Q: The target is the Lsr2 protein of Actinomycetes, with this sequence: MARKVITVLTDDLDGGKADRTVEFSLDGVAYTIDVSDENAGVLRKALDPYISAGRRIGRGAVESARAPRRTAGSGTSGMDREQNRAIREWAAKNGYKISERGRIPVEVAEAYKNR

The starting binder is: SSIEEEAADAEREAGGKPVLFVEKLLEILRRRAREAKSPEIRRRIRRAIRIFEDIIETAKAKQ

Predicted structure:
């Protein structure tokens, strides 16, 4: 039984052959998209105004090529609690009715993202 | 025509307006999802559509 693993990337825009996986994030949400070189150009054009207006942060802090990130998981839990508090405080100021406990409604979280 | 060609037309029609370009690109992708040859390809295009919808929603909220 000959066993050769061939990984084929499929373009997420048209189902053809993809040449690369592009990674980006928006508002703390990470995305990946598999694209051909041609369709990577389409993606870049769509994102370019936002990239041009934004500040580059990744390489400026990591030019030393080192990133000690041993406790990232612990910090995430604390940030979730503080972010939920901020969302609830904002919602109260803006007339939304949400509980002090439990899950923040999707409508409120979306409104907070869009503030 | 290819997505690349349709996107170039959409960019020209948008006249340098980035939100309008992404809206036209979404129209292209939605049509291609309806015409997709397989459910897998349709799911991939739908995933891409959601990504571009998130981009445009963020852009509209900040304007």
């Amino acid at each position: 039984m000959a066993r050769k693993v061939i990984t084929v990337l499929t373009d997420d825009l048209d189902g053809g052959k993809a040449d690369r996986t592009v990674e980006f994030s928006l508002d703390g949400v990470a995305y990946t998209i598999d694209v051909s070189d041609e369709n990577a150009g389409v993606l870049r054009k769509a994102l370019d105004p936002y990239i041009s207006a934004g500040r580059r942060i990744g390489r400026g802090a990591v030019e030393s090529a080192r990133a000690p990130r041993r406790t990232a998981g612990s910090g995430t839990s604390g940030m979730d609690r503080e972010q939920n508090r901020a969302i609830r405080e904002w919602a109260a100021k803006n007339g939304y009715k949400i509980s002090e406990r439990g899950r923040i409604p999707v409508e409120v979280a979306e409104a907070y993202k869009n503030r | 025509s290819s997505i690349e060609e349709e996107a170039a037309d959409a960019e020209r029609e948008a006249g340098g307006k980035p939100v309008l370009f992404v809206e036209k690109l979404l129209e292209i992708l939605r049509r291609r999802a309806r015409e997709a040859k397989s459910p897998e390809i349709r799911r991939r295009i739908r995933r891409a559509i959601r990504i571009f919808e998130d981009i445009i929603e963020t852009a509209k909220a900040k304007q």

A: All structures and effects described here come from computation, not from experimental measurement.

Q: What do the binder mutations E11→R/E57→R do?

A: They leave predicted binding about the same, so the starting design remains the parent. In helix 1, E11 forms a salt bridge with target K45. Arginine still lies against that lysine but brings a like charge, which suggests the bridge is dispensable. Position 57, in helix 3, has no lasting target contact either way.

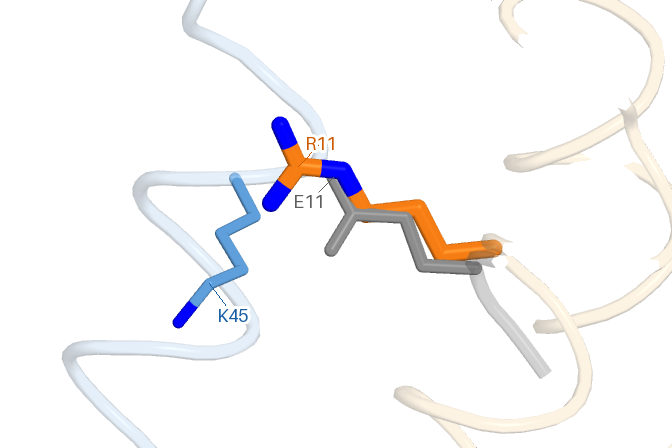
E11→R is shown beside target K45, with the old side chain gray, the new one orange and the target's residue blue. Throughout, dashed lines are the polar contacts of just the one model drawn; the text counts only contacts that most of the models share.

Q: What about E4→A/K62→M?

A: This design is expected to be a stronger binder and becomes the parent. Alanine keeps helix 1 against target E38, plausibly easing repulsion between the glutamates. Near the end of helix 3, K62 grazes target D27, while methionine finds no steady partner. Binder D54 also settles against target Y31, and binder I45 loses a backbone hydrogen bond to target D12. Neither mutation can be credited alone.

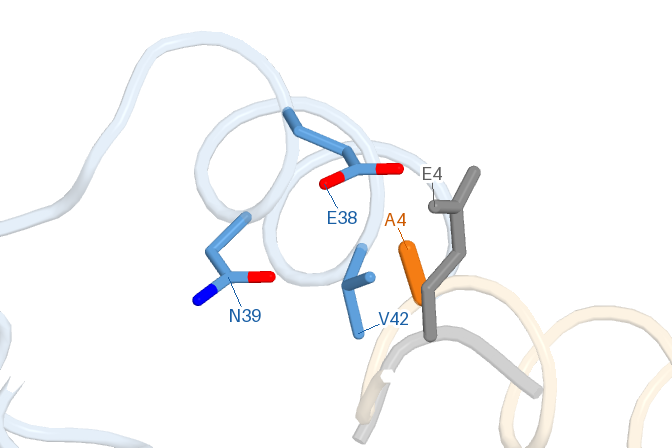
E4→A is shown with target E38, N39 and V42.

Q: How does R44→I/R47→Y fare?

A: It is far less likely to bind, by the model, and is dropped. Both helix 3 arginines form salt bridges with target D12, and they also hydrogen bond to target T10 and T32, respectively. The variant cannot be placed reliably, perhaps because neither replacement offers the aspartate a positive charge.

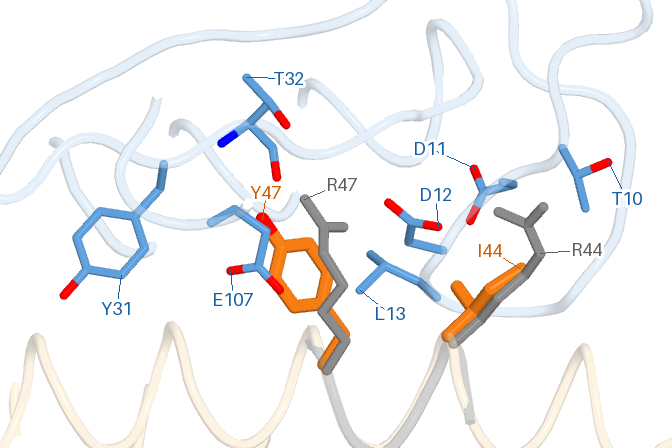
R44→I/R47→Y is overlaid on the parent's pose near target T10, D12, Y31 and T32.

Q: And V22→F/A48→Y?

A: The pair is predicted to be very harmful, so the parent stays. V22 in helix 2 rests on target A46, while A48 in helix 3 skims target D12, L13 and I33. Aromatic rings may crowd either spot, but there is no dependable structure to show which.

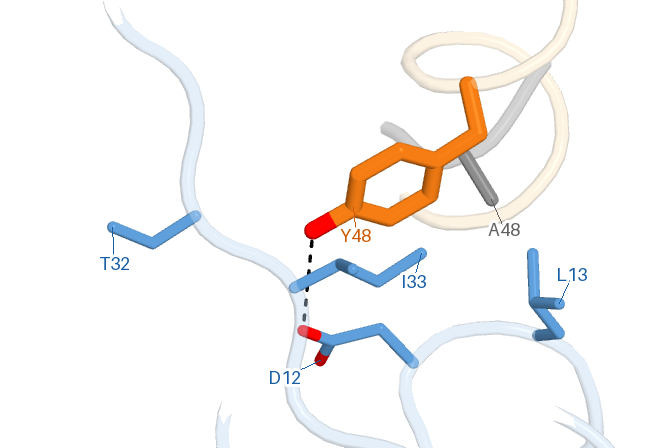
A48→Y appears among target D12, L13, T32 and I33.

Q: What happens with R44→N/I51→M?

A: A weaker binder is expected, and neither mutation is kept. Asparagine hydrogen bonds to target D12 but gives up the salt bridge and the bond to the target's T10 backbone. Further along helix 3, methionine meets target F24 and Y31 just as isoleucine does. The lost arginine contacts are the likelier cause, though the mutations are not separated.

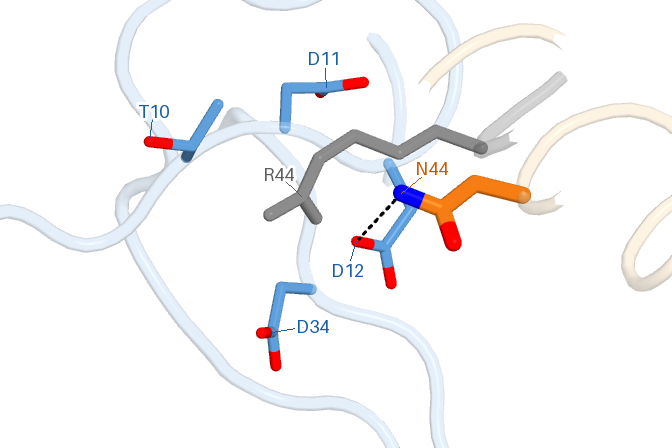
R44→N is drawn with target T10, D11, D12 and D34.

Q: What does I51→D do on its own?

A: It makes binding far less likely, by the model, and is discarded. No trustworthy complex emerges. Isoleucine sits against the rings of target F24 and Y31, and burying a short, charged aspartate in that hydrophobic patch is probably costly.

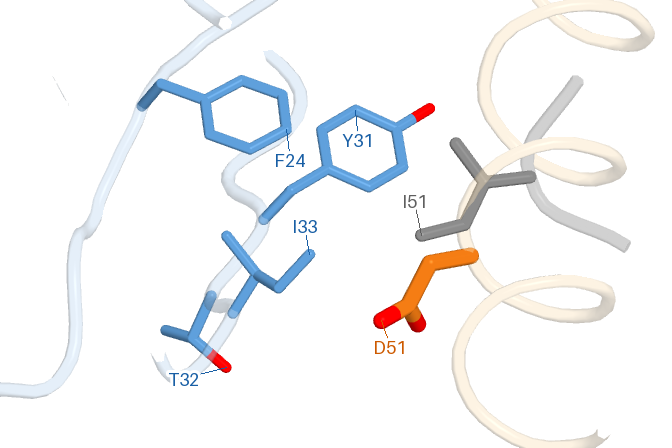
I51→D is shown with target F24, Y31, T32 and I33.

Q: How about I3→F/I41→V?

A: These mutations are predicted to be helpful, and both carry forward. Early in helix 1, isoleucine contacts target L13, whereas phenylalanine spans target L13, N39 and V42. In helix 3, valine preserves the contact with target G15. The ring's wider coverage may explain the gain, even as binder V22 and F52 ease away from target A46, but its share is not isolated.

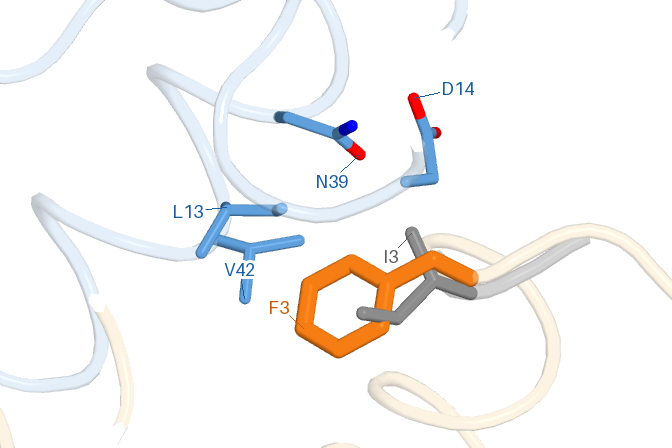
I3→F appears beside target L13, D14, N39 and V42.

Q: What comes of F3→R/V19→I?

A: The design is expected to be a much weaker binder, so the parent stands. Arginine substitutes a charge for the ring covering target L13 and V42, and the binding arrangement becomes uncertain. V19, in helix 2, only brushes target Y50, making position 3 the more plausible cause.

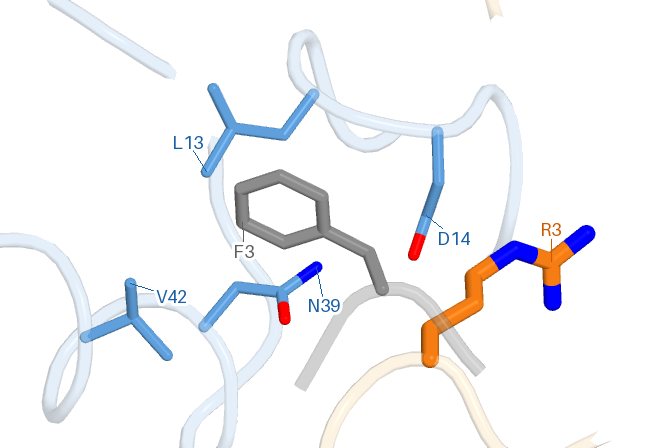
F3→R is overlaid on the parent's pose with target L13, D14, N39 and V42.

Q: And S2→N/V19→I?

A: This pair is predicted to be harmless but no improvement, and is not kept. N2, in the binder's opening loop, grazes target E38. I19 leans on target Y50 and hydrogen bonds to it through its own backbone, without evident benefit. Its tolerance here further implicates F3→R in the previous design.

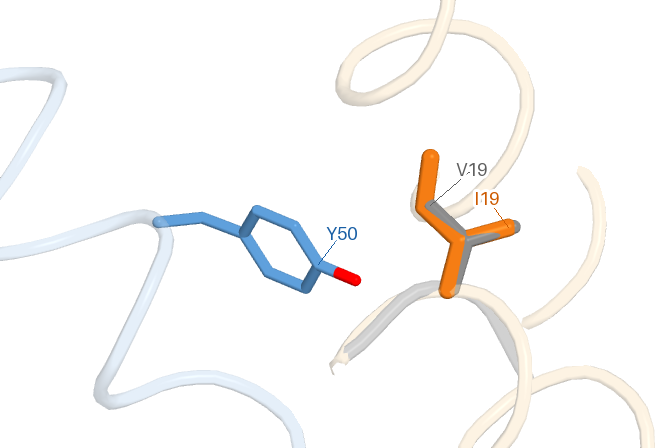
V19→I is shown by target Y50, with the parent overlaid on the new pose.

Q: What is the effect of R47→L?

A: By the model, binding becomes less likely, so arginine stays. R47 forms a salt bridge with target D12 and a hydrogen bond to the target's T32 backbone. A leucine side chain can do neither and makes no lasting contact, suggesting that these polar links matter.

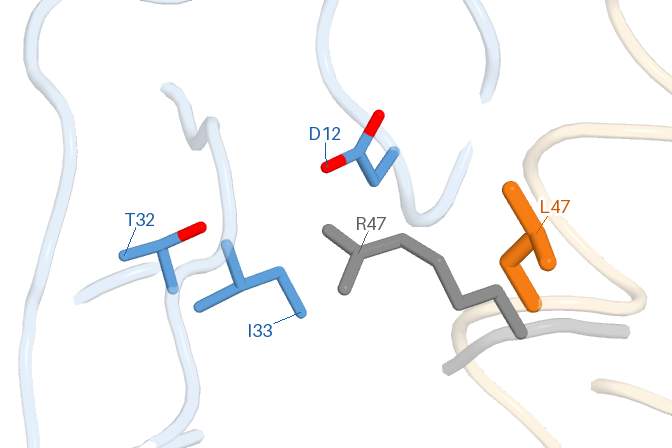
R47→L is drawn with target D12, T32 and I33.

Q: How does R44→N/F52→L compare?

A: It is expected to bind much more weakly than the parent and is dropped. Asparagine still touches target D12, but without the salt bridge or the bond to target T10. In helix 3, F52 rests against target L43, which the smaller leucine hardly reaches. Both losses may contribute.

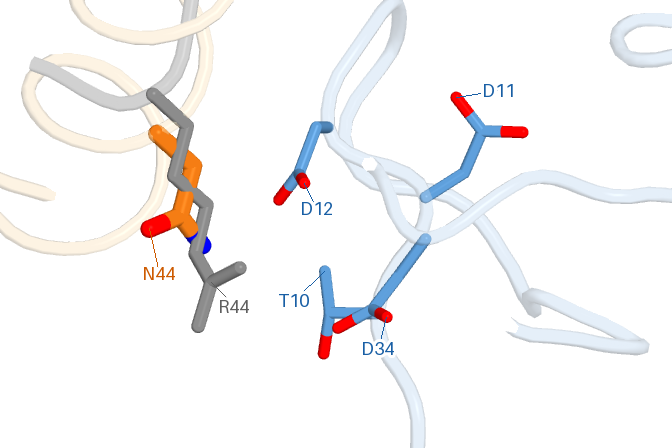
R44→N appears near target T10, D11, D12 and D34.

Q: What about I45→V?

A: Predicted binding is essentially unchanged, and the parent is retained. Either side chain at this helix 3 position only skims target D12 and L13, so trimming it seems to cost little.

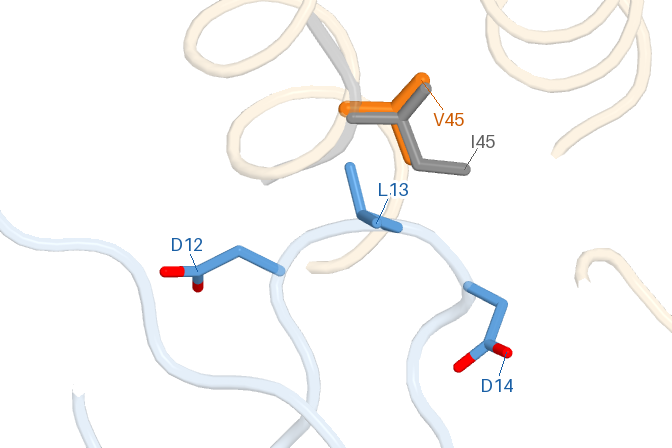
I45→V is shown with target D12, L13 and D14.

Q: And V19→I/D54→E?

A: The design is about as likely to bind, by the model, and is not adopted. In helix 3, D54 lies against target Y31 and hydrogen bonds to it, while the longer glutamate merely brushes target L26 and Y31. That bond therefore looks nonessential. I19 has no steady contact this time, so its earlier hold on target Y50 is doubtful.

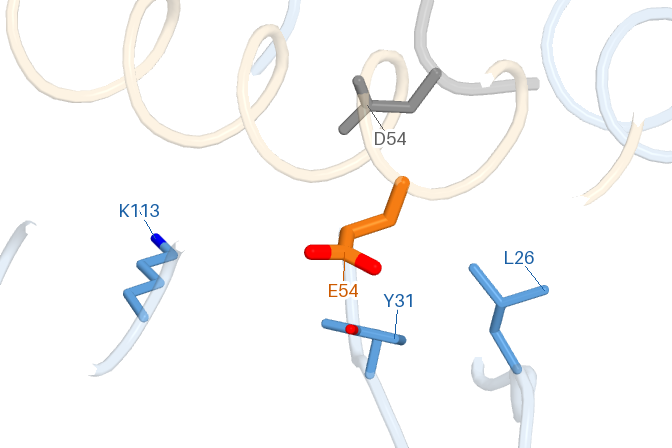
D54→E is drawn with target L26, Y31 and K113.

Q: What does A4→L/R44→F do?

A: It is predicted to be very harmful and is set aside. Leucine adds bulk beside target E38, and phenylalanine cannot reproduce arginine's bonds to target T10 and D12. With no reliable complex the cause is unresolved, though every design replacing R44 has fared worse, always alongside another mutation.

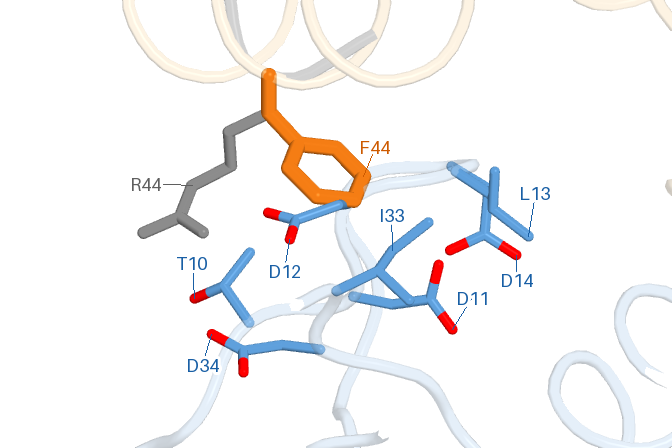
R44→F is overlaid on the parent's pose near target T10, D11, D12 and D34.

Q: How does V22→L turn out?

A: It is expected to be a much stronger binder and becomes the parent. Valine scarcely reaches target A46, whereas leucine extends from helix 2 to lie against target Y50. The longer nonpolar side chain probably fills space that valine leaves open. Binder I45 also gains contact with target L13, and binder R47 adds a hydrogen bond to target T32.

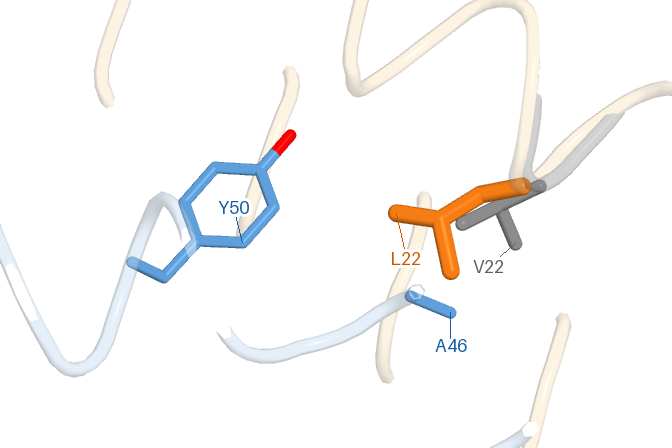
V22→L is shown with target A46 and Y50, with the parent overlaid on the new pose.

Q: What about A7→M/L25→Y?

A: Binding is far less likely, by the model, and the parent stays. A7 in helix 1 and L25 in helix 2 both face target V42. Their replacements keep that contact, and tyrosine also reaches target L13 and A46. However, binder F3, D54 and I55 lose their packing against target V42, Y31 and L26, respectively, as if the added bulk disturbs the overall fit.

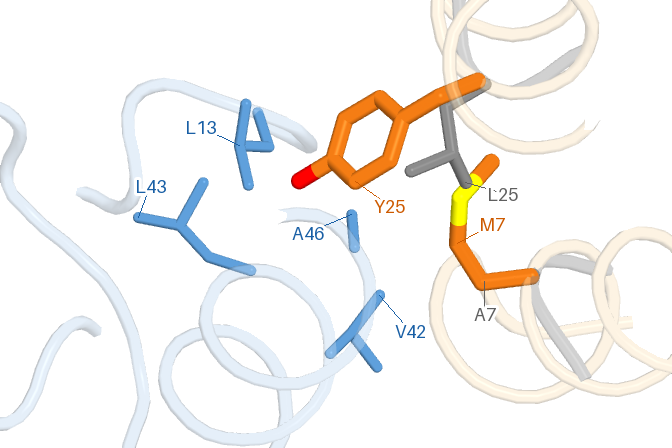
A7→M/L25→Y appears with target L13, V42, L43 and A46.

Q: And L20→E?

A: The mutation is predicted to be neutral and is not carried forward. Neither residue at this helix 2 position steadily engages the target, which probably explains why a charge is tolerated, although binder I55 loses contact with target L26.

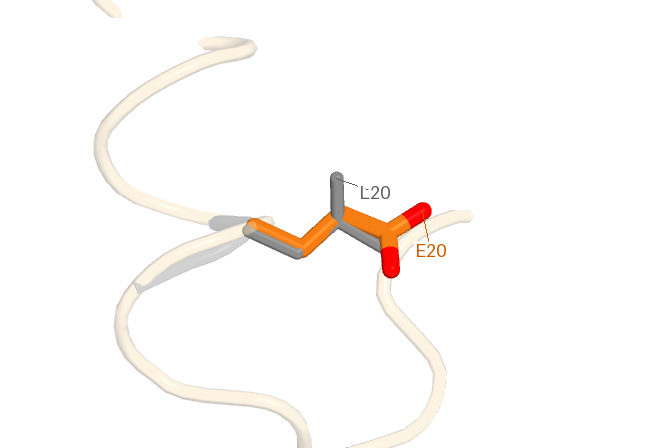
L20→E is shown with no target residue near enough to draw.

Q: What happens with L22→H/I45→V?

A: A much weaker binder is expected, so both are dropped. Histidine keeps the contact with target Y50 and hydrogen bonds to the target's A46 backbone. Valine loosens the contact with target L13, and binder R47 loses a hydrogen bond to target T32. Since I45→V is harmless in an earlier parent, polar histidine in a hydrophobic spot is the likelier problem.

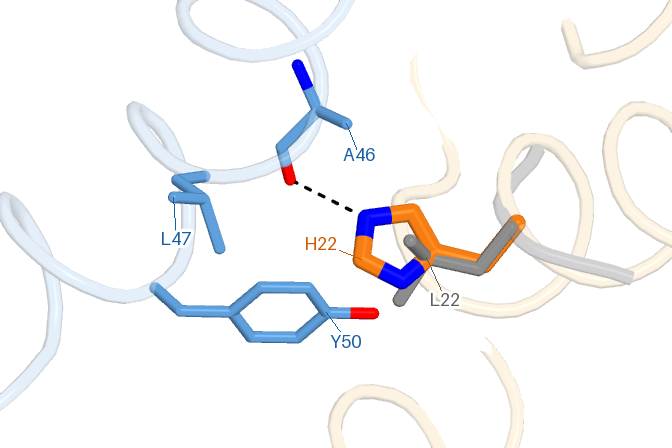
L22→H is drawn with target A46, L47 and Y50.

Q: What does A7→Y do?

A: It is predicted to be very harmful and is not kept. Tyrosine retains alanine's contact with target V42 and adds packing and a hydrogen bond with target K45. These contacts do not explain the loss, though both designs that enlarge position 7 fare badly, hinting at limited room.

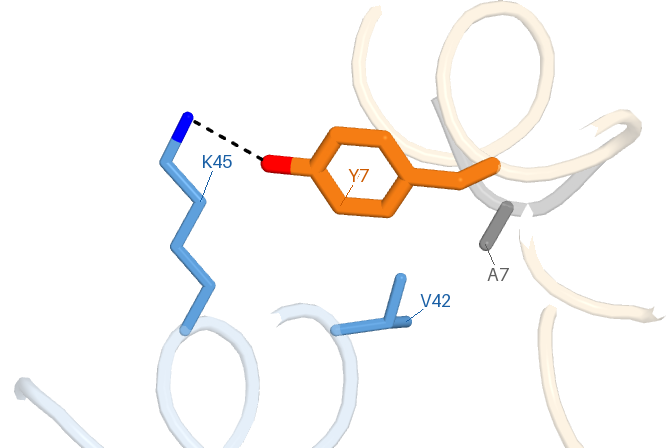
A7→Y appears beside target V42 and K45.

Q: Which design is best overall?

A: The one carrying I3→F/E4→A/V22→L/I41→V/K62→M, which is expected to be a much stronger binder than the start and has a confidently modelled interface: SSFAEEAADAEREAGGKPVLFLEKLLEILRRRAREAKSPEVRRRIRRAIRIFEDIIETAKAMQ

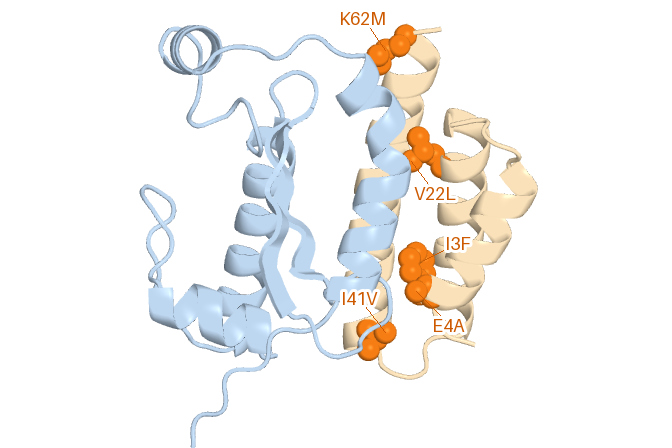
The whole final complex shows the target in pale blue, the binder in pale orange and side chains that differ from the start as orange spheres.

Q: What does this target want from a binder?

A: The predictions favor a broad hydrophobic face beside a positively charged anchor. The anchor is arginine at binder positions 44 and 47, pairing with target D12 and bonding to the target backbone at T10 and T32.

On the hydrophobic face, they favor phenylalanine at binder position 3 over target L13 and V42, leucine at 22 against target Y50, and isoleucine at 51 against target F24 and Y31. Binder F21, L25 and I55 extend this surface, though none is varied alone. Alanine appears to suit binder positions 4 and 7, facing target E38 and V42.

The predictions argue against removing the arginines or putting a charge at 3 or 51, and against a large residue at 7. On the less certain evidence of paired mutations, they also disfavor rings at 22, 25 and 48, and shrinking F52. An extra contact or hydrogen bond is no guarantee of better predicted binding.